# A minibinder against a DUF3368 domain-containing protein

The starting design was a helical minibinder of 91 residues, set against a DUF3368 domain-containing protein from unclassified Candidatus Bathyarchaeota. All structures and binding effects here are model predictions, not experimental findings.

Target sequence: MIVSNTSPLIVLKKARAIMLLTELFKEILIPSAVWSELKVREEEFFKRLEGLRITEVGDRRLVNALALTVDLGEAEAIALSLETDVPLLIDDLKGRRIARRMGVRIIGSLGVLALAKRNGLVDCVKPYIDRFLAEGYYLDKRLVEEFLKALDEA

Starting design: QKKRKKVKEELEKEFREDIRPVKLKKHDDEEITELLFELFKDFFKKALKDKDRRDSFEKFFKKLSKFFEKKNDHFQEYFELFEDLFVLLLL

Predicted complex (target, then binder):
């Protein structure tokens, strides 16, 4: 199981990598605030995704405290990950920093690709990164190069 | 290459012994970040193969986190890459 924030799901979908996420983790838990964000443009895709579960956050006091610093979707995702003891899929710099300080196990979209390769789901991550860039998402060219080198693809 | 090797050895010593290297103040953060990636890759490959090396790698990663803690967003993006690769040992 994995808890997810909004943007990694959109990124992985655009890279045609969302099935790697469901293969690795089986169930994707999203809080109500994340689902509300997905419904704006992505409802038809994500409502049909097997393994996606809308899950209510119990600790609303923690959510309110976190929402002073991060977006509501991130606040609910961090709180849900804490109360379920499930890893959090999150890409935002501030959100990752706060989740890390709270002891949440975090992974980003690049980490999902790396994990998929390690588990033999894909031979190379480069095609997925190329699709990601082709969709207009920005990644530092040097950062991409170092990532690929670490995975022996550059 | 000999100069990079010496700086890399000094970084490895710092991350093992908790000694802050005064000599590294002369290098810019881009150069240091590249050398830290080389060290990380070496430790990462060893830790994937050998569970006994995971404790040392976790200590290295904690020091890496401290190095990037107060850096600007550009360098924070590099730390996130280190973190995503590090998590492969946990998941």
């Amino acid at each position: 199981m994995i808890v997810s924030n909004t943007s990694p799901l959109i990124v992985l979908k655009k890279a045609r990598a969302i099935m790697l996420l469901t293969e690795l983790f089986k169930e994707i838990l999203i809080p109500s605030a994340v689902w509300s964000e997905l419904k704006v443009r992505e409802e038809e895709f994500f409502k049909r995704l097997e393994g996606l579960r809308i899950t209510e956050v119990g600790d609303r006091r923690l959510v309110n405290a976190l929402a002073l610093t991060v977006d509501l979707g991130e606040a609910e995702a961090i709180a849900l990950s804490l109360e379920t003891d499930v890893p959090l899929l999150i890409d935002d710099l501030k959100g990752r920093r706060i989740a890390r300080r709270m002891g949440v196990r975090i992974i980003g979209s690049l980490g999902v690709l790396a994990l998929a390769k390690r588990n033999g789901l894909v031979d190379c991550v480069k095609p997925y990164i190329d699709r990601f860039l082709a969709e207009g998402y920005y990644l530092d060219k040097r950062l991409v190069e170092e990532f690929l080198k670490a995975l022996d693809e550059a | 290459q000999k100069k990079r090797k010496k700086v890399k050895e000094e970084l490895e010593k710092e991350f093992r012994e908790d000694i802050r290297p005064v000599k590294l103040k002369k290098h810019d953060d881009e150069e240091i970040t590249e050398l830290l990636f080389e060290l990380f890759k070496d430790f990462f490959k060893k830790a994937l193969k050998d569970k006994d090396r995971r404790d040392s790698f976790e200590k290295f990663f904690k020091k890496l986190s401290k190095f990037f803690e107060k850096k600007n967003d550009h360098f924070q993006e590099y730390f996130e890459l280190f973190e995503d690769l590090f998590v492969l040992l946990l998941l």

Binder helix 4 supplied most of the interface. Its acidic E80, E83 and D84 paired with target R96, while L81, L85, V87 and L88 lay along a nonpolar target surface that included I107, A114, L115, L143 and F147. Binder helix 2 met the target between R142 and D152. Each candidate was built on the current lead, initially this design, and every mutation was in the binder.

## Helices 2 and 4 along the target surface

The first candidate was H74→F/L81→Q. H74 had no stable partner, whereas L81 rested against target L143, E146 and F147. Against the current lead, the pair likely lost on binding. No reliable bound arrangement emerged. A polar amide would plausibly suit that largely oily patch poorly, but neither mutation was tested alone.

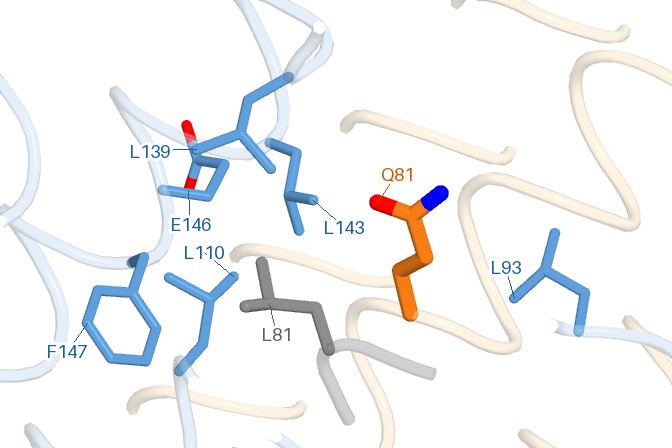
L81→Q with the old side chain in gray, the new one in orange, and target residues including L143, E146 and F147 in blue. The close-ups each come from a single predicted structure, whose polar contacts are dashed; the text counts only contacts that most of the models share.

In K45→R/D73→N, the original lysine formed a salt bridge with target D152, and the aspartate touched target L93. Predicted binding was impaired. This candidate could not be placed with any certainty, so contacts offered no explanation.

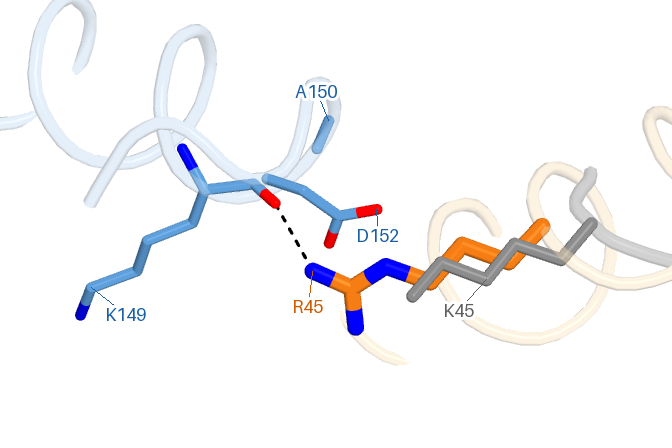
K45→R beside target K149, A150 and D152.

Q76→M replaced a glutamine that only grazed target L93 and R97. Benchmarked against the current lead, it ranked about equally for predicted binding and was not kept. Methionine just brushed target L93 and R100, probably too lightly for its hydrophobicity to matter.

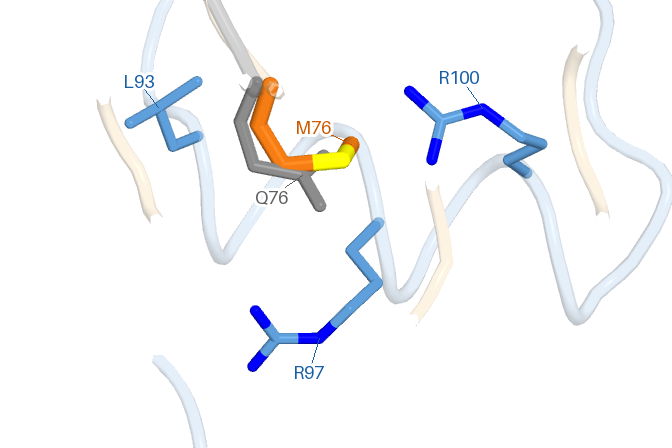
Q76→M with target L93, R97 and R100.

## Helix 4 and its partners

L88→V shortened a side chain that lay against target A114 and L115, at a position with a backbone hydrogen bond to target R118. The variant was predicted to be a far stronger binder and became the current lead. Valine kept those contacts and also nestled against R118. Binder L48 now touched that arginine too, while binder R54 came near its positive charge. The smaller side chain may have let the binder settle more closely.

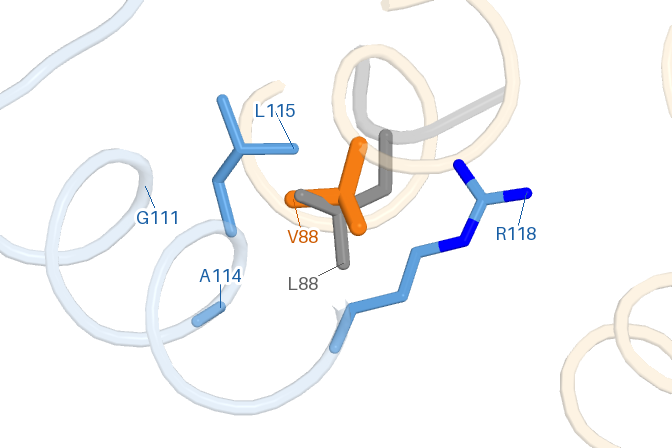
L88→V among target G111, A114, L115 and R118.

D73→E/Q76→R altered two positions a helical turn apart. In the current lead, D73 touched target L93 and formed a salt bridge with target R97, and Q76 skimmed both. The pair likely lost on binding by a wide margin. No dependable complex was obtained. Repulsion between the new arginine and target R97, or a disturbed salt bridge, remained only guesses.

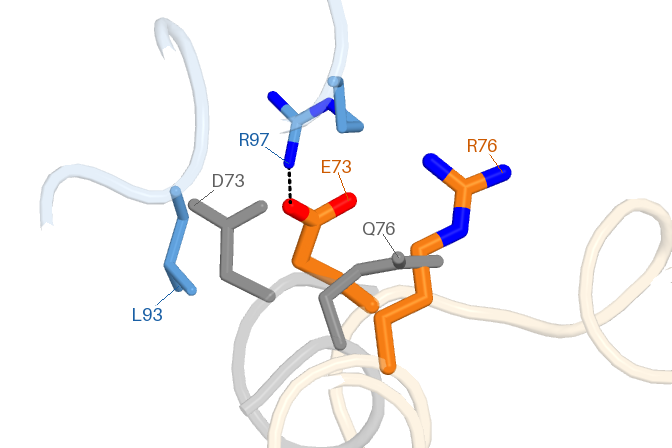
D73→E/Q76→R near target L93 and R97.

L85→F enlarged a residue that leaned on target F147. Modelled binding was impaired. The ring reached target A114, A150 and L151 as well as F147, so the contacts alone did not explain the loss. Its rigid bulk may have crowded a space that leucine filled comfortably.

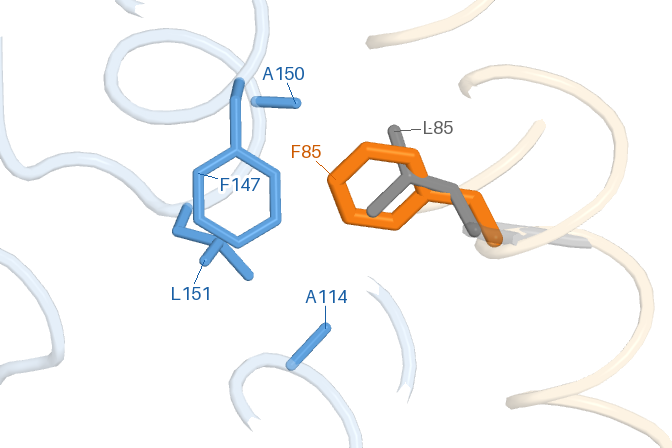
L85→F with target A114, F147, A150 and L151.

E77→P replaced a glutamate that touched target L93. The candidate ranked about level with the current lead for predicted binding and was not adopted. Proline met target L143 instead. Binder Q76 and D84 gained contact with target L93 and I107, respectively, while binder K41 lost target K149. Proline often strains a helix, but any such cost was apparently small or offset here.

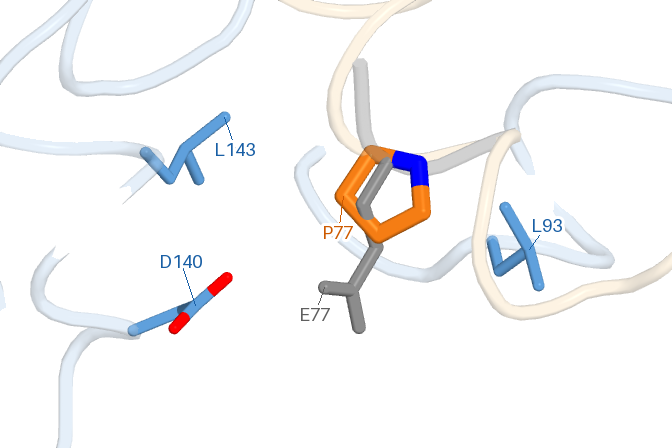
E77→P near target L93, D140 and L143.

E83→Q neutralized a residue that formed salt bridges with target R96 and R100 and rested on target I106. It was computed to be a weaker binder. Glutamine retained the I106 contact but neither bridge. Because the two side chains are similar in size, the loss pointed to charge as the useful feature.

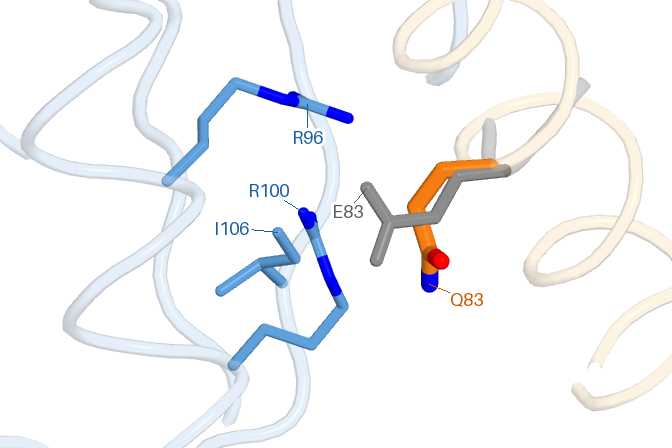
E83→Q facing target R96, R100 and I106.

V87→A trimmed a side chain lying against target I107. Against the current lead, it likely won on binding, and it was carried forward with V88. Alanine still touched I107, and binder L91 left target L115 while gaining target P87 and I107. Less bulk may have given the binder's tail room to fit differently.

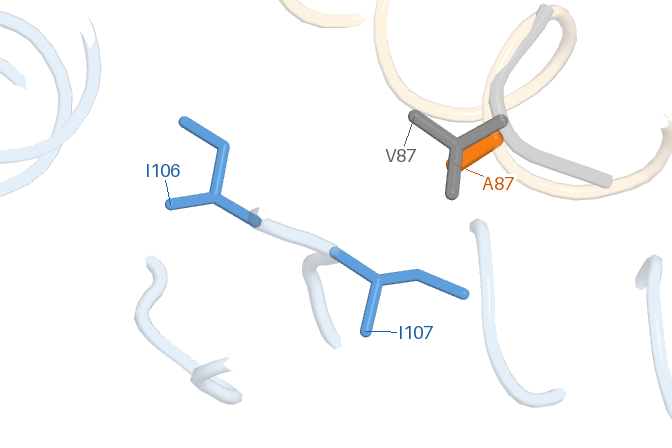
V87→A beside target I106 and I107.

E80→A removed an acid that touched target L93 and R96, with both a salt bridge and a backbone hydrogen bond to R96. Predicted binding was improved, and the candidate became the current lead. Alanine kept the hydrogen bond and its contact with R96, while binder Q76 settled onto target L93. With binder E83 and D84 already serving that arginine, another carboxylate may have cost more in repulsion and lost hydration than it returned.

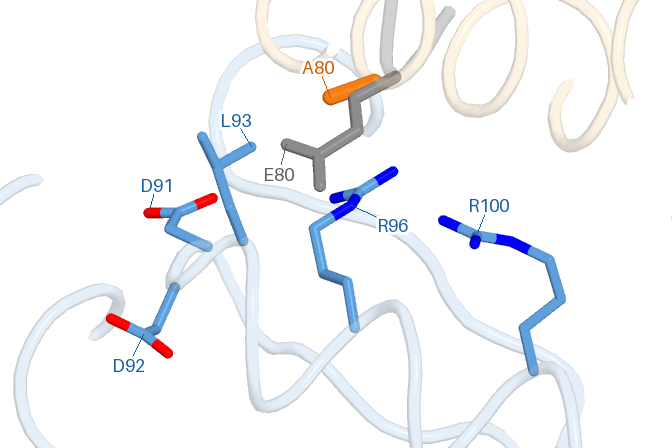
E80→A with target D91, D92, L93, R96 and R100.

## Helix 2 and the surroundings of target R118

F37→Y/A80→V changed a helix 2 ring that rested on target E146, together with the alanine beside target R96. Benchmarked against the current lead, the variant ranked lower for predicted binding. Tyrosine added a hydrogen bond to the E146 backbone, whereas valine touched R96 without the earlier backbone hydrogen bond. Binder K45 and L85 gained target A150 and L151, respectively, and binder Y78 lost target R142. Branched valine may have fitted less well than alanine, although the two mutations were not separated.

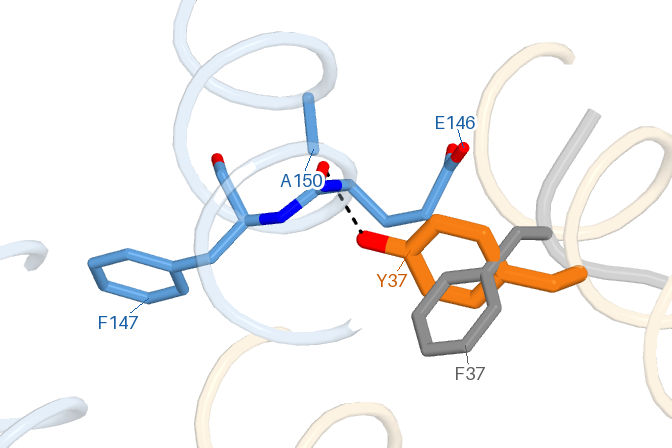
F37→Y alongside target E146, F147 and A150.

In R54→Q/L89→T, the helix 3 arginine had sat near the like charge of target R118, and L89 had no persistent contact. The variant was predicted to be a stronger binder, and both mutations entered the current lead. Q54 had no steady partner, and T89 just reached R118. Binder L91 returned to target L115 and left target P87, while binder A87 lost target I107. Relief of charge repulsion was a plausible cause, but neither mutation could be credited alone.

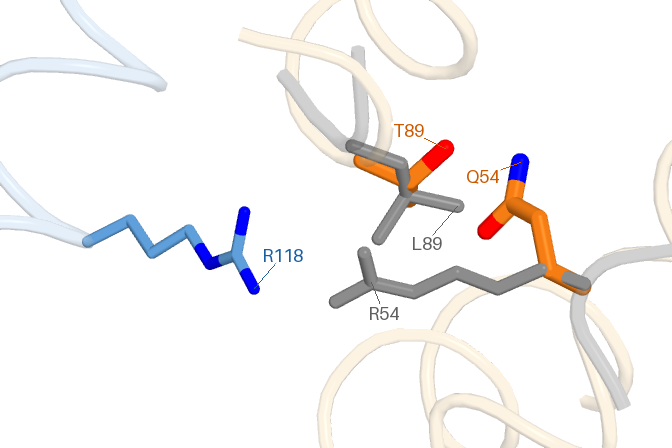
R54→Q/L89→T around target R118.

E34→L replaced a glutamate that lay against target R142 and formed a salt bridge with it. It likely tied on binding, leaving the current lead in place. Leucine touched target R142 and E146, while binder Y78 and L81 lost their respective contacts with those residues. The gains and losses may have cancelled.

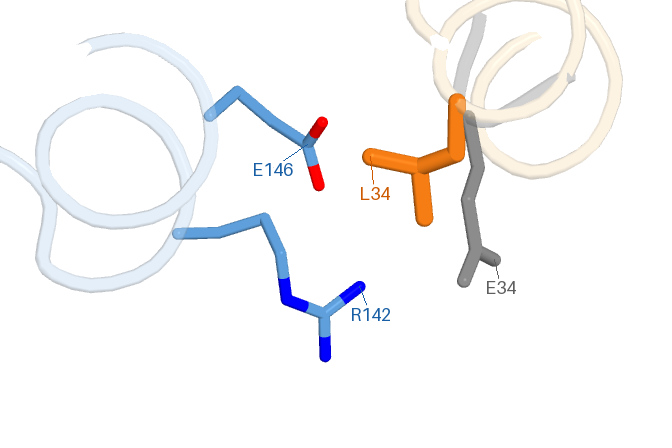
E34→L next to target R142 and E146.

F44→V shrank an aromatic residue that sat against target L151. Predicted binding was severely impaired. Valine made no lasting target contact, although binder L91 picked up target F25. The ring probably supplied the reach needed to meet L151, and may also have supported the binder's own helical packing.

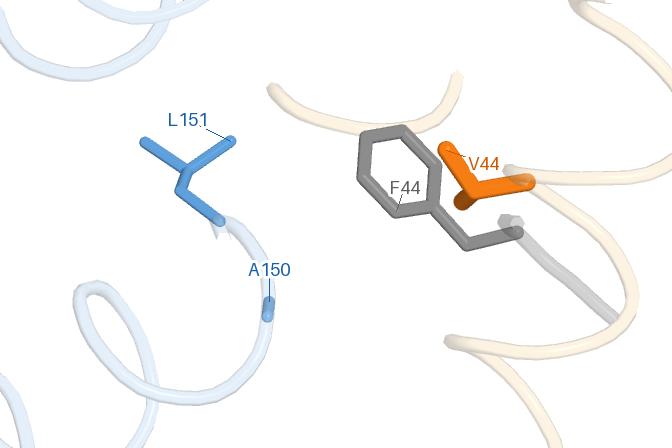
F44→V with target A150 and L151.

E34→S put a small polar residue in place of the glutamate paired with target R142. It ranked about equally with the current lead for predicted binding and was not retained. Serine scarcely reached R142, while binder E30 gained a backbone hydrogen bond with it. Together with the leucine result, this suggested that the salt bridge from position 34 was dispensable.

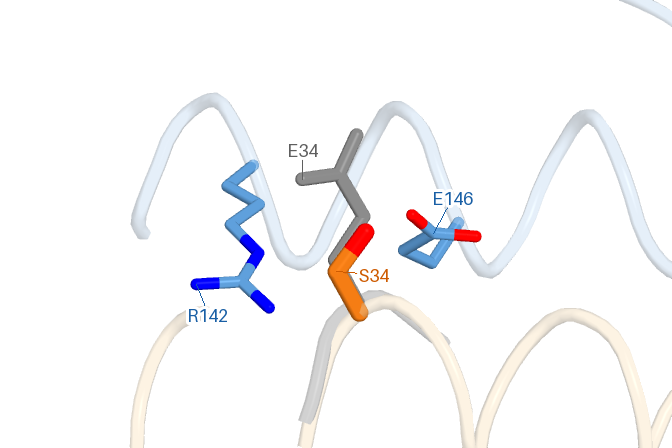
E34→S near target R142 and E146.

## The interface as a whole

The best design carried R54→Q/E80→A/V87→A/L88→V/L89→T. It ranked far above the start for predicted binding, with a well-defined modelled interface.

Final design: QKKRKKVKEELEKEFREDIRPVKLKKHDDEEITELLFELFKDFFKKALKDKDRQDSFEKFFKKLSKFFEKKNDHFQEYFALFEDLFAVTLL

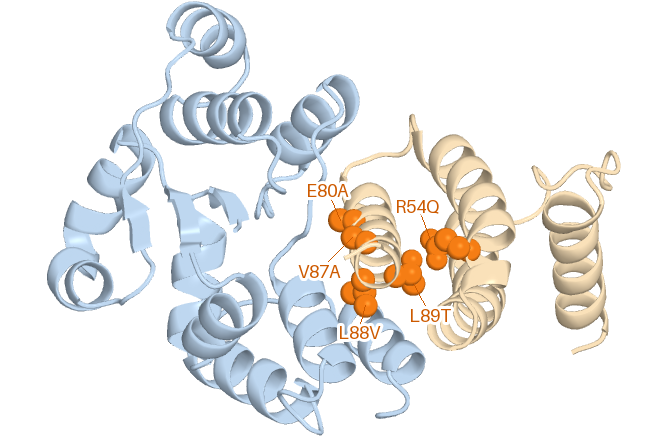
The final complex, with the target in pale blue, the binder in pale orange, and side chains that differ from the start as orange spheres.

The predictions favored an interface carried by modestly sized nonpolar side chains on binder helix 4: leucines at 81 and 85 against target F147, valine at 88 against target A114, L115 and R118, and alanine at 87. On helix 2, they strongly preferred phenylalanine to valine at 44, facing target L151.

They also favored selective use of charge: an acid at binder position 83 for target R96 and R100, but alanine at 80. Binder D84 paired with R96 and hydrogen-bonded to the backbone of target G108 and G111, though it was never varied. Neutral Q54 near target R118 was favored in combination with T89, while binder positions 34, 76 and 77 tolerated the single mutations tried.

The predictions argued against adding bulk at 85, shrinking 44 or neutralizing 83. Less certainly, because the evidence came from paired mutations, they also discouraged a polar residue at 81 and positive charges close to target R97 or R118.